Fitting a nanobody to an acidic and hydrophobic site on a HalOD1 domain

The chemical problem at this site was that greasy and charged groups lay side by side. Helices presented valines, alanines, threonines, a tyrosine and a glutamate, while loops added a proline and a pair of aspartates. A binder had to cover nonpolar surface without leaving the neighboring carboxylates short of water or hydrogen-bond partners.

The target was a HalOD1 output domain-containing protein, possibly just one domain of it: MCTQSHAAGDETGYDPTTGTYHATFEPTAPDDSVVVAIVTAVATATNRSVTALEPLYWTVDAESLAVLLASSPTDPIEVAFTYEDCRVTVSSHGTVVVDPSE

The starting binder was a 123-residue nanobody: QVQLQESGGGLVQAGGSLRLSCTASGRTSFIYTMGWFRQAPGKEREFVATVLLHFGDTDYADSVKGRFTISRDNAKNTVYLQMNSLKPEDTAVYYCAADRSFTLSRGDDYDYWGQGTQVTVSS

Folding the sequences together gives this model.
Amino acid sequence: MCTQSHAAGDETGYDPTTGTYHATFEPTAPDDSVVVAIVTAVATATNRSVTALEPLYWTVDAESLAVLLASSPTDPIEVAFTYEDCRVTVSSHGTVVVDPSE
Amino acid sequence: QVQLQESGGGLVQAGGSLRLSCTASGRTSFIYTMGWFRQAPGKEREFVATVLLHFGDTDYADSVKGRFTISRDNAKNTVYLQMNSLKPEDTAVYYCAADRSFTLSRGDDYDYWGQGTQVTVSS
Repeated sequence: MCTQSHAAGDETGYDPTTGTYHATFEPTAPDDSVVVAIVTAVATATNRSVTALEPLYWTVDAESLAVLLASSPTDPIEVAFTYEDCRVTVSSHGTVVVDPSE
Repeated sequence: QVQLQESGGGLVQAGGSLRLSCTASGRTSFIYTMGWFRQAPGKEREFVATVLLHFGDTDYADSVKGRFTISRDNAKNTVYLQMNSLKPEDTAVYYCAADRSFTLSRGDDYDYWGQGTQVTVSS
């Protein structure tokens, strides 16, 4: 048995009710955990290796995204964009939702 | 910006070992891949090894498989290249490279590069 340990499928949940893939990240610091969560969720949703995806920074400014989400205003913030033909929604509560149906 | 500092180069006899280090500084939170390239006099720079910092996946040039090992210490923002069973043809300037994407690319399109460290393998 040969297993890749890049963890894309190990950390991402599938919701059959909505047909979406879900991941979490720590939103309290403006670090790269949100990027890892996005890329692994999209890799799982598309059944691809993380190295097969186009760079996320071609789509969003990852550093600015992390800073925005960590600001944690009274009302939650959500950011949505299209990446690898998936609709990605990221929240300041530390959730990533990937909808592969475009 | 990101700065890369290589160390550990030097002169070593054939069959010997050497460990290179590369430490990243500056805006390092969004670097996902680091690797090593080398350039011998009169030759094009060639791929040696690469590692995904968050996942640990690696790739190696065929000429170094089984002899070289890339590893990482994320707490120190440092990657290492352990070079064993060195041959005269390993003589080159070794460059550290880093990238803002998850890539195991063998091409030299990495975003950031160090200044290089000389490795000389004598017979």

All structures and outcomes here were model predictions, and experiments might show different effects on binding. Residues are numbered sequentially along each chain, with no antibody numbering scheme.

In the starting model, the binder's CDR1 placed Arg27, Phe30 and Tyr32 on a target patch that included Asp31, Asp32, Val35 and Glu63. CDR2 reached the target's Asp32, Val36, Thr40, Val50 and Thr51, and CDR3 met Val39, Val50, Thr51, Pro55 and Tyr57. Each step mutated the running best and was compared with it.

Step 1. Tyr32→Phe + Arg100→Asp came out behind the starting design in the prediction. In CDR1, the new phenylalanine lay against the target's Asp32 and Val35, as the tyrosine had. In CDR3, Arg100 had rested on the target's Tyr57, which the short aspartate only grazed, and elsewhere the binder's Phe102 gained Val35 while its Phe55 lost Val36. A carboxylate is a poor partner for an aromatic face, so position 100 was the likelier culprit, though this pair alone could not establish that.

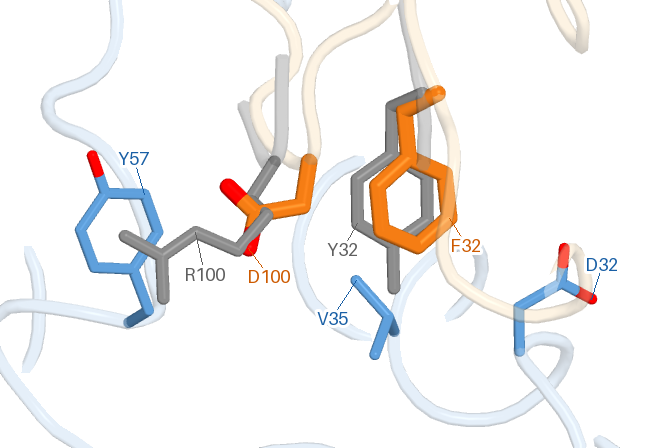
Tyr32→Phe + Arg100→Asp near the target's Asp32, Val35 and Tyr57, with old side chains in gray, new ones in orange and target residues in blue. Dashes in these pictures mark polar contacts in a single prediction; the text follows the consensus of the predictions, so the two can differ.

Step 2. Tyr32→Gly + Phe102→Tyr was about level with the starting design by the score, and was not kept. Glycine gave up the contacts with the target's Asp32 and Val35. Residue 102, in CDR3, left the target's Val39 and Val50 and took over that same patch, hydrogen-bonding to Asp32. The binder's Phe55 picked up Val39, while its Leu52 lost Thr51. It looked as though the new tyrosine had compensated by moving into the vacated space.

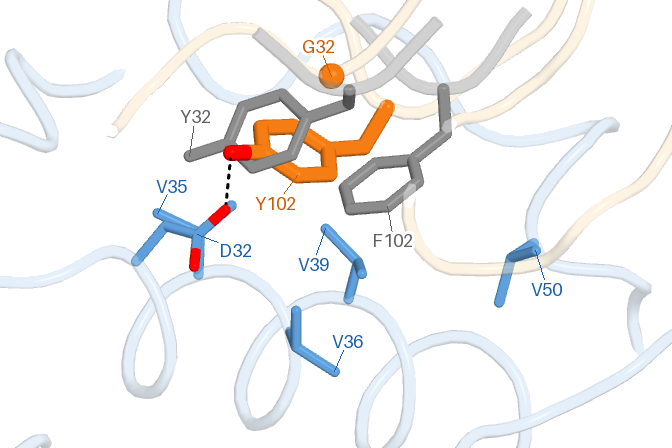
Tyr32→Gly + Phe102→Tyr with the target's Asp32, Val35, Val36, Val39 and Val50.

Step 3. Tyr32→Phe on its own outperformed the starting design in silico and became the running best. The ring still sat against the target's Asp32 and Val35, so the contacts did not explain the gain. Plausibly the hydroxyl, which had made no hydrogen bond to the target, was costly to bury beside a valine. The result also pointed to Arg100→Asp as the harmful part of step 1.

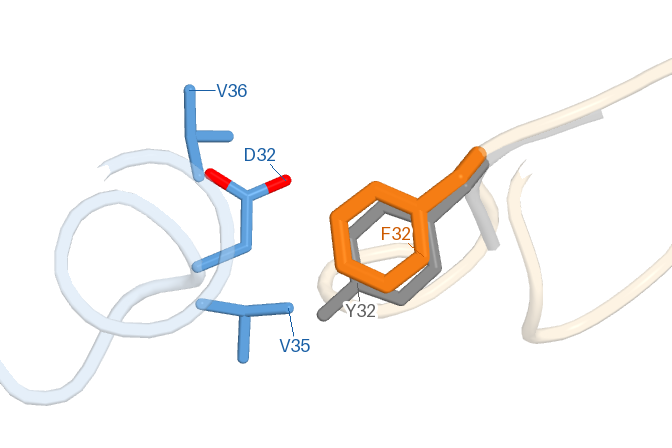
Tyr32→Phe beside the target's Asp32, Val35 and Val36.

Step 4. Phe102→Tyr, now made alone, was strongly disfavored by the calculation. Phenylalanine had touched the target's Val39 and Val50, whereas tyrosine held only Val39, and the binder's Phe30 lost contact with the target's Asp32. Valine side chains offer a hydroxyl nothing to bond with. With a ring present at binder position 32, the alternative placement seen in step 2 was presumably blocked.

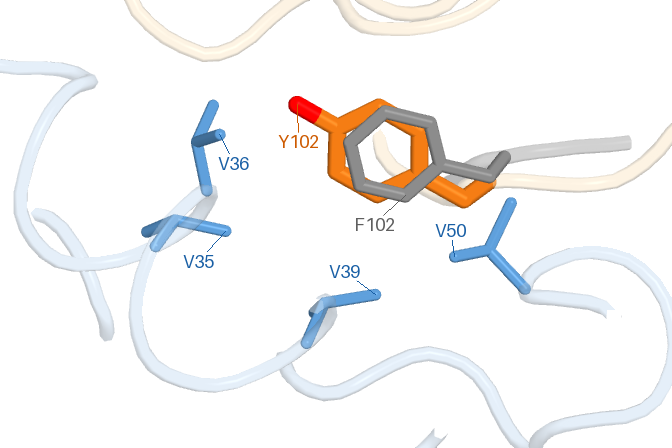
Phe102→Tyr among the target's Val35, Val36, Val39 and Val50.

Step 5. His54→Thr left the prediction essentially unchanged, so histidine stayed. This CDR2 residue had hydrogen-bonded to the target's Asp32 and leaned on both Asp32 and Val36, while threonine kept only Val36. The hydrogen bond apparently added little net benefit, as often happens when water can serve a carboxylate equally well.

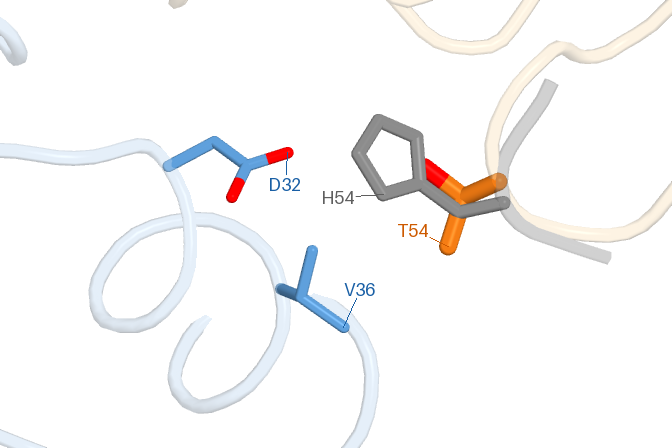
His54→Thr next to the target's Asp32 and Val36.

Step 6. Leu104→Asp was predicted to stabilize the complex and was carried forward. Leucine at this CDR3 position had simply rested against the target's Thr51. Aspartate kept that contact and added a hydrogen bond to it, and the binder's Arg100 gained a hydrogen bond to the target's Tyr57. Threonine carries a hydroxyl as well as a methyl group, so a small polar neighbor may have suited it better, even on an acidic target.

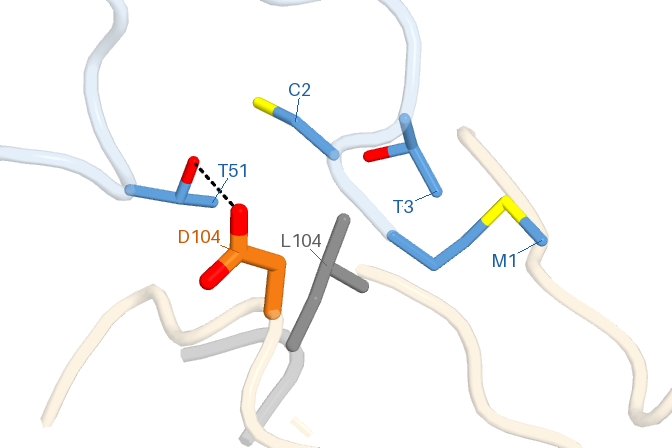
Leu104→Asp with the target's Thr51, Met1, Cys2 and Thr3.

Step 7. Ile31→Tyr + Phe55→Leu came out ahead in the prediction, and both mutations entered the running best. Binder position 31, in CDR1, made no lasting target contact before or after. In CDR2, Phe55 had touched the target's His6, Val36 and Val50, while leucine kept just Val50.

The new contacts appeared in CDR1: Arg27 lay against the target's Glu63, Ser29 hydrogen-bonded to Asp31, and the Phe30 backbone bonded to Asp32. Better seating of that loop may have driven the gain, but neither mutation was tested alone. The binder's Asp104 also lost its hydrogen bond to Thr51, so the improved design did not depend on that bond.

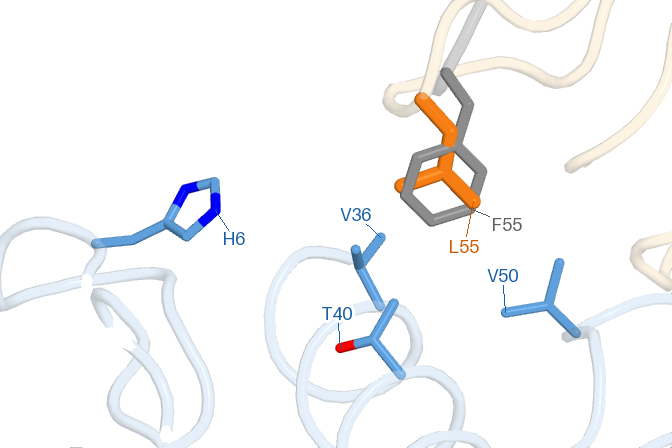
Phe55→Leu with the target's His6, Val36, Thr40 and Val50.

Step 8. Arg27→Thr + Leu55→Gly was inferior to the running best by the score. The binder lost both the Arg27 salt bridge to the target's Glu63 and the Leu55 contact with Val50, and neither replacement touched the target consistently. The bonds from Ser29 to Asp31 and from the Phe30 backbone to Asp32 also went, although that backbone found Glu63 instead. Losing either the charge pair or the hydrophobic cover could have accounted for the decline.

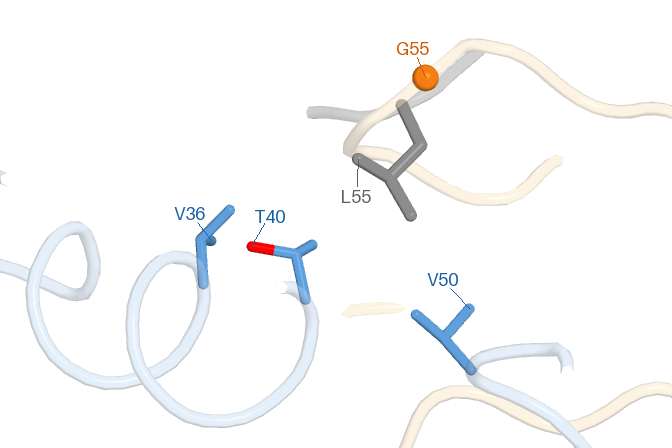
Leu55→Gly near the target's Val36, Thr40 and Val50.

Step 9. Phe32→Ser was predicted to destabilize the complex severely. The ring had by now spanned the target's Asp32, Val35 and Val36, but serine only brushed Asp32 and Val35. The hydrogen bonds from the binder's Ser29 and Phe30 backbone disappeared too, suggesting that the ring both covered the valines and braced CDR1. Glycine had been tolerated here in step 2, but there Tyr102 had moved in to cover the patch.

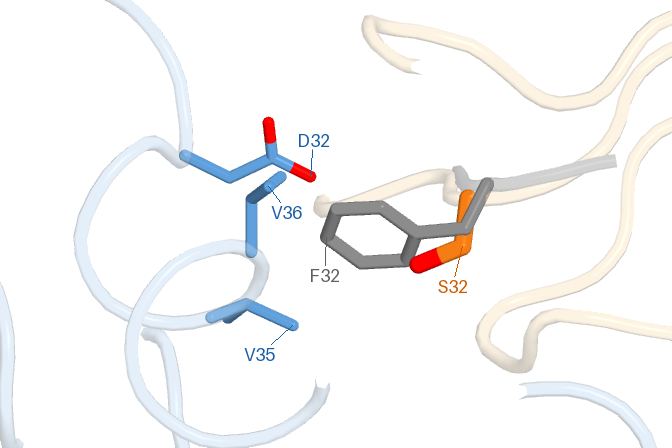
Phe32→Ser facing the target's Asp32, Val35 and Val36.

Step 10. Arg100→Lys performed about the same as the running best in silico and was not adopted. Lysine still lay on the target's Tyr57 but made no hydrogen bond to it, and the binder's Ser29 lost its bond to Asp31. Set beside the aspartate of step 1, this suggested that a long, positive side chain against the ring mattered more than the hydrogen bond.

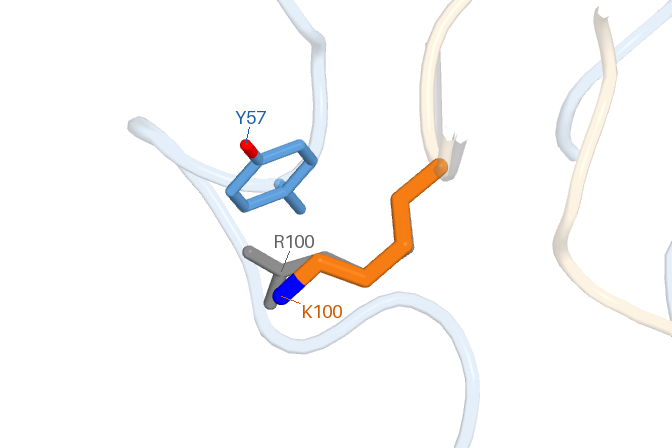
Arg100→Lys against the target's Tyr57.

Step 11. Asp104→Pro underperformed in silico. Aspartate had been in contact with the target's Thr51, whereas proline had no stable partner. The binder's Thr103 gained a hydrogen bond to the backbone of the target's Leu53, and Ser29 again lost Asp31. Proline restricts the backbone and has no polar side chain, so it may have reshaped CDR3 at the expense of the Thr51 contact.

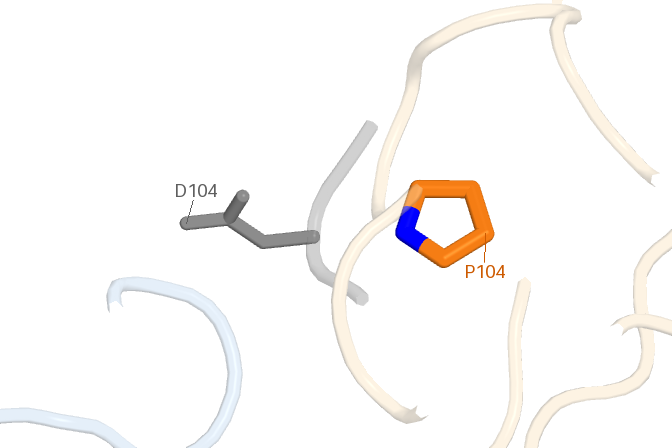
Asp104→Pro, with the old binder laid onto the new pose and no target residue near enough to draw.

Step 12. Phe30→Thr + Leu52→Asn fell far behind in the prediction. Phe30 had reached across the target's Asp31, Asp32, Val35, Ala62, Glu63 and Ala66, and Leu52 in CDR2 had rested on Thr51. The mutant could not be placed on the target with confidence, so there were no trustworthy new contacts to compare. Both mutations traded nonpolar surface for polar groups, and either might have been enough to do the damage.

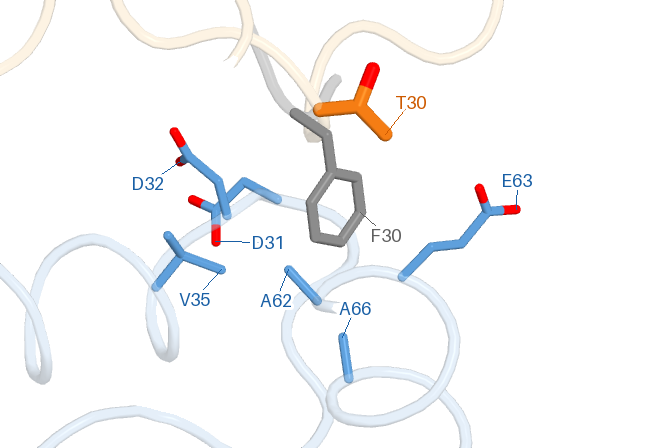
Phe30→Thr with the target's Asp31, Asp32, Val35, Ala62, Glu63 and Ala66.

Step 13. Phe32→Leu + Phe102→Val was heavily disfavored by the calculation, and its binding mode was also too uncertain to interpret. The original rings had covered the target's Asp32, Val35 and Val36 from position 32, and Val39 and Val50 from position 102. Both replacements were hydrophobic, so greasiness alone seemed insufficient. The size or flat shape of at least one ring probably mattered.

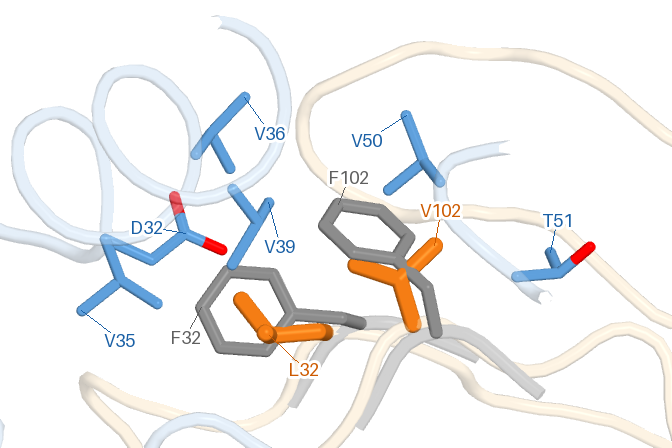
Phe32→Leu + Phe102→Val with the target's Asp32, Val35, Val36, Val39, Val50 and Thr51.

Step 14. His54→Gln + Arg100→Phe was far inferior by the score. Glutamine reproduced histidine's hydrogen bond to the target's Asp32 and its contact with Val36. Phenylalanine stayed on the target's Tyr57 without a hydrogen bond, and the binder's Ser29 lost Asp31. Lysine had shed those same bonds harmlessly in step 10, so the contacts did not explain the drop. Removing a positive charge near an acidic target was a reasonable suspect, but the glutamine could not be cleared.

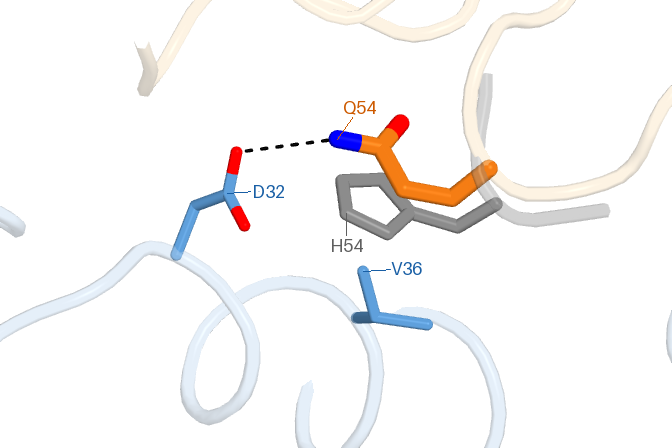
His54→Gln beside the target's Asp32 and Val36.

Step 15. Leu52→Gly underperformed by a wide margin in silico. The contact with the target's Thr51 vanished, and CDR3 made new ones: Ser101 with Tyr57, Phe102 with Val36, and Thr103 with the Leu53 backbone. Meanwhile the binder's Phe32 lost Val36 and its Ser29 lost Asp31. Despite its modest footprint, the leucine probably helped hold the surrounding loops in place, and the added contacts did not make up for it.

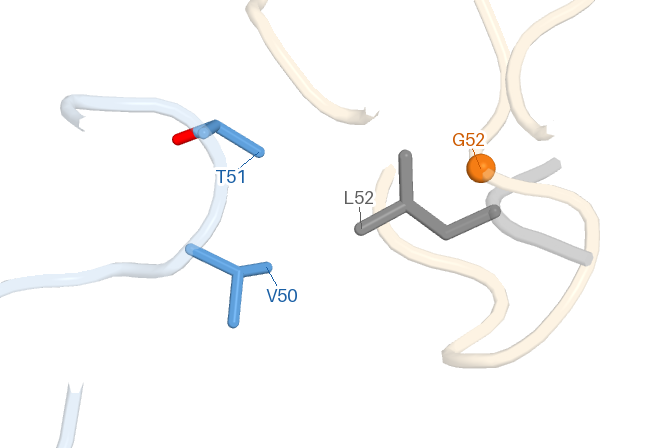
Leu52→Gly near the target's Val50 and Thr51.

Step 16. Ser29→Arg made no real difference to the prediction, and serine was retained. Serine had hydrogen-bonded to the target's Asp31 and touched Asp32, while arginine lay against both without forming a salt bridge. The binder's His54 gained contact with Asp32, and Arg27 sat less closely against Glu63. Simply placing a positive charge near carboxylates brought no evident reward.

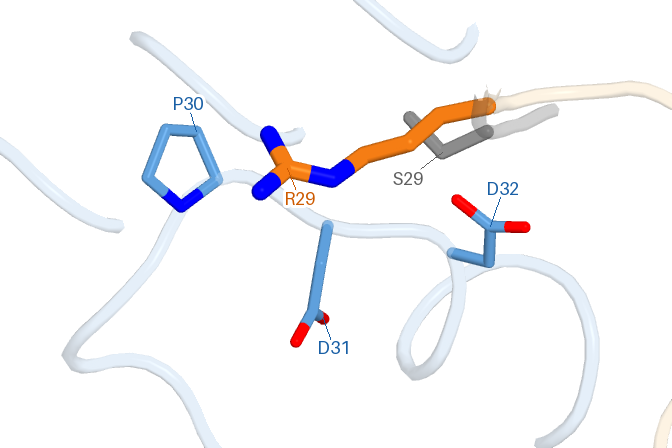
Ser29→Arg by the target's Pro30, Asp31 and Asp32.

Step 17. Ser29→Leu + Phe30→Tyr was predicted to destabilize the complex greatly. Leucine could not replace serine's hydrogen bond and hardly reached the target's Asp31. Tyrosine kept Asp31 and Glu63 but lost Asp32, including the backbone bond, along with Val35, Ala62 and Ala66. The binder's Phe32 also lost Val36. A hydroxyl may have fitted poorly among those nonpolar side chains, although the leucine could have contributed as well.

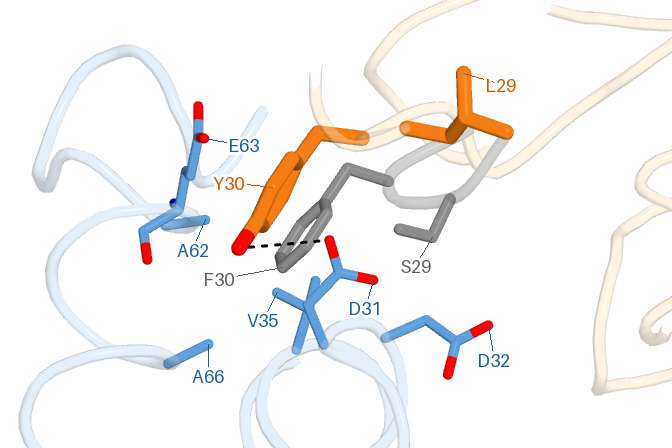
Ser29→Leu + Phe30→Tyr with the target's Asp31, Asp32, Val35, Ala62, Glu63 and Ala66.

The best design overall was the one from step 7, carrying Ile31→Tyr + Tyr32→Phe + Phe55→Leu + Leu104→Asp. It came out far ahead of the start in the prediction, with a confidently modelled interface.

Its sequence was: QVQLQESGGGLVQAGGSLRLSCTASGRTSFYFTMGWFRQAPGKEREFVATVLLHLGDTDYADSVKGRFTISRDNAKNTVYLQMNSLKPEDTAVYYCAADRSFTDSRGDDYDYWGQGTQVTVSS

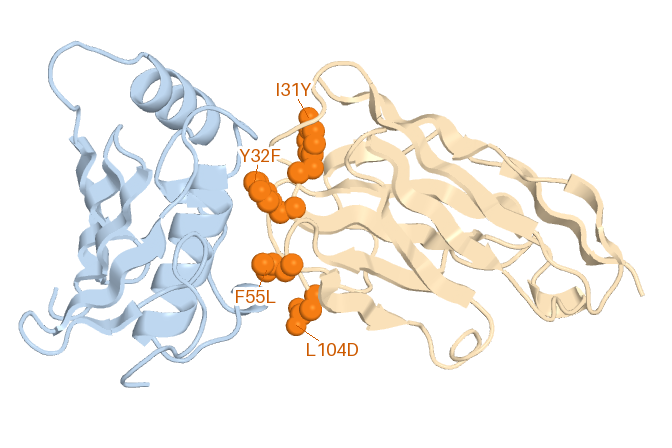
The whole final complex, with the target in pale blue, the binder in pale orange and the side chains that differ from the start as orange spheres.

For this target, the predictions favored a core of phenylalanines: binder position 32 over Val35 and Val36, position 102 over Val39 and Val50, and position 30 across Val35, Ala62 and Ala66. The evidence for position 30 came only from its broad contacts and from paired mutations. They also favored Leu52 against the target's Thr51.

Around that core, the calculations preferred arginine or lysine at 100 against the target's Tyr57, and aspartate over leucine or proline at 104. Arg27 facing the target's Glu63, Leu55 on Val50, and Tyr31 were supported only by paired mutations. Positions 29 and 54 were more forgiving, each accepting another polar residue. The changes to avoid, by these predictions, were shrinking the core side chains, adding hydroxyls to rings that sat on the valines, putting an acid at 100, and introducing glycine at 52 or proline at 104.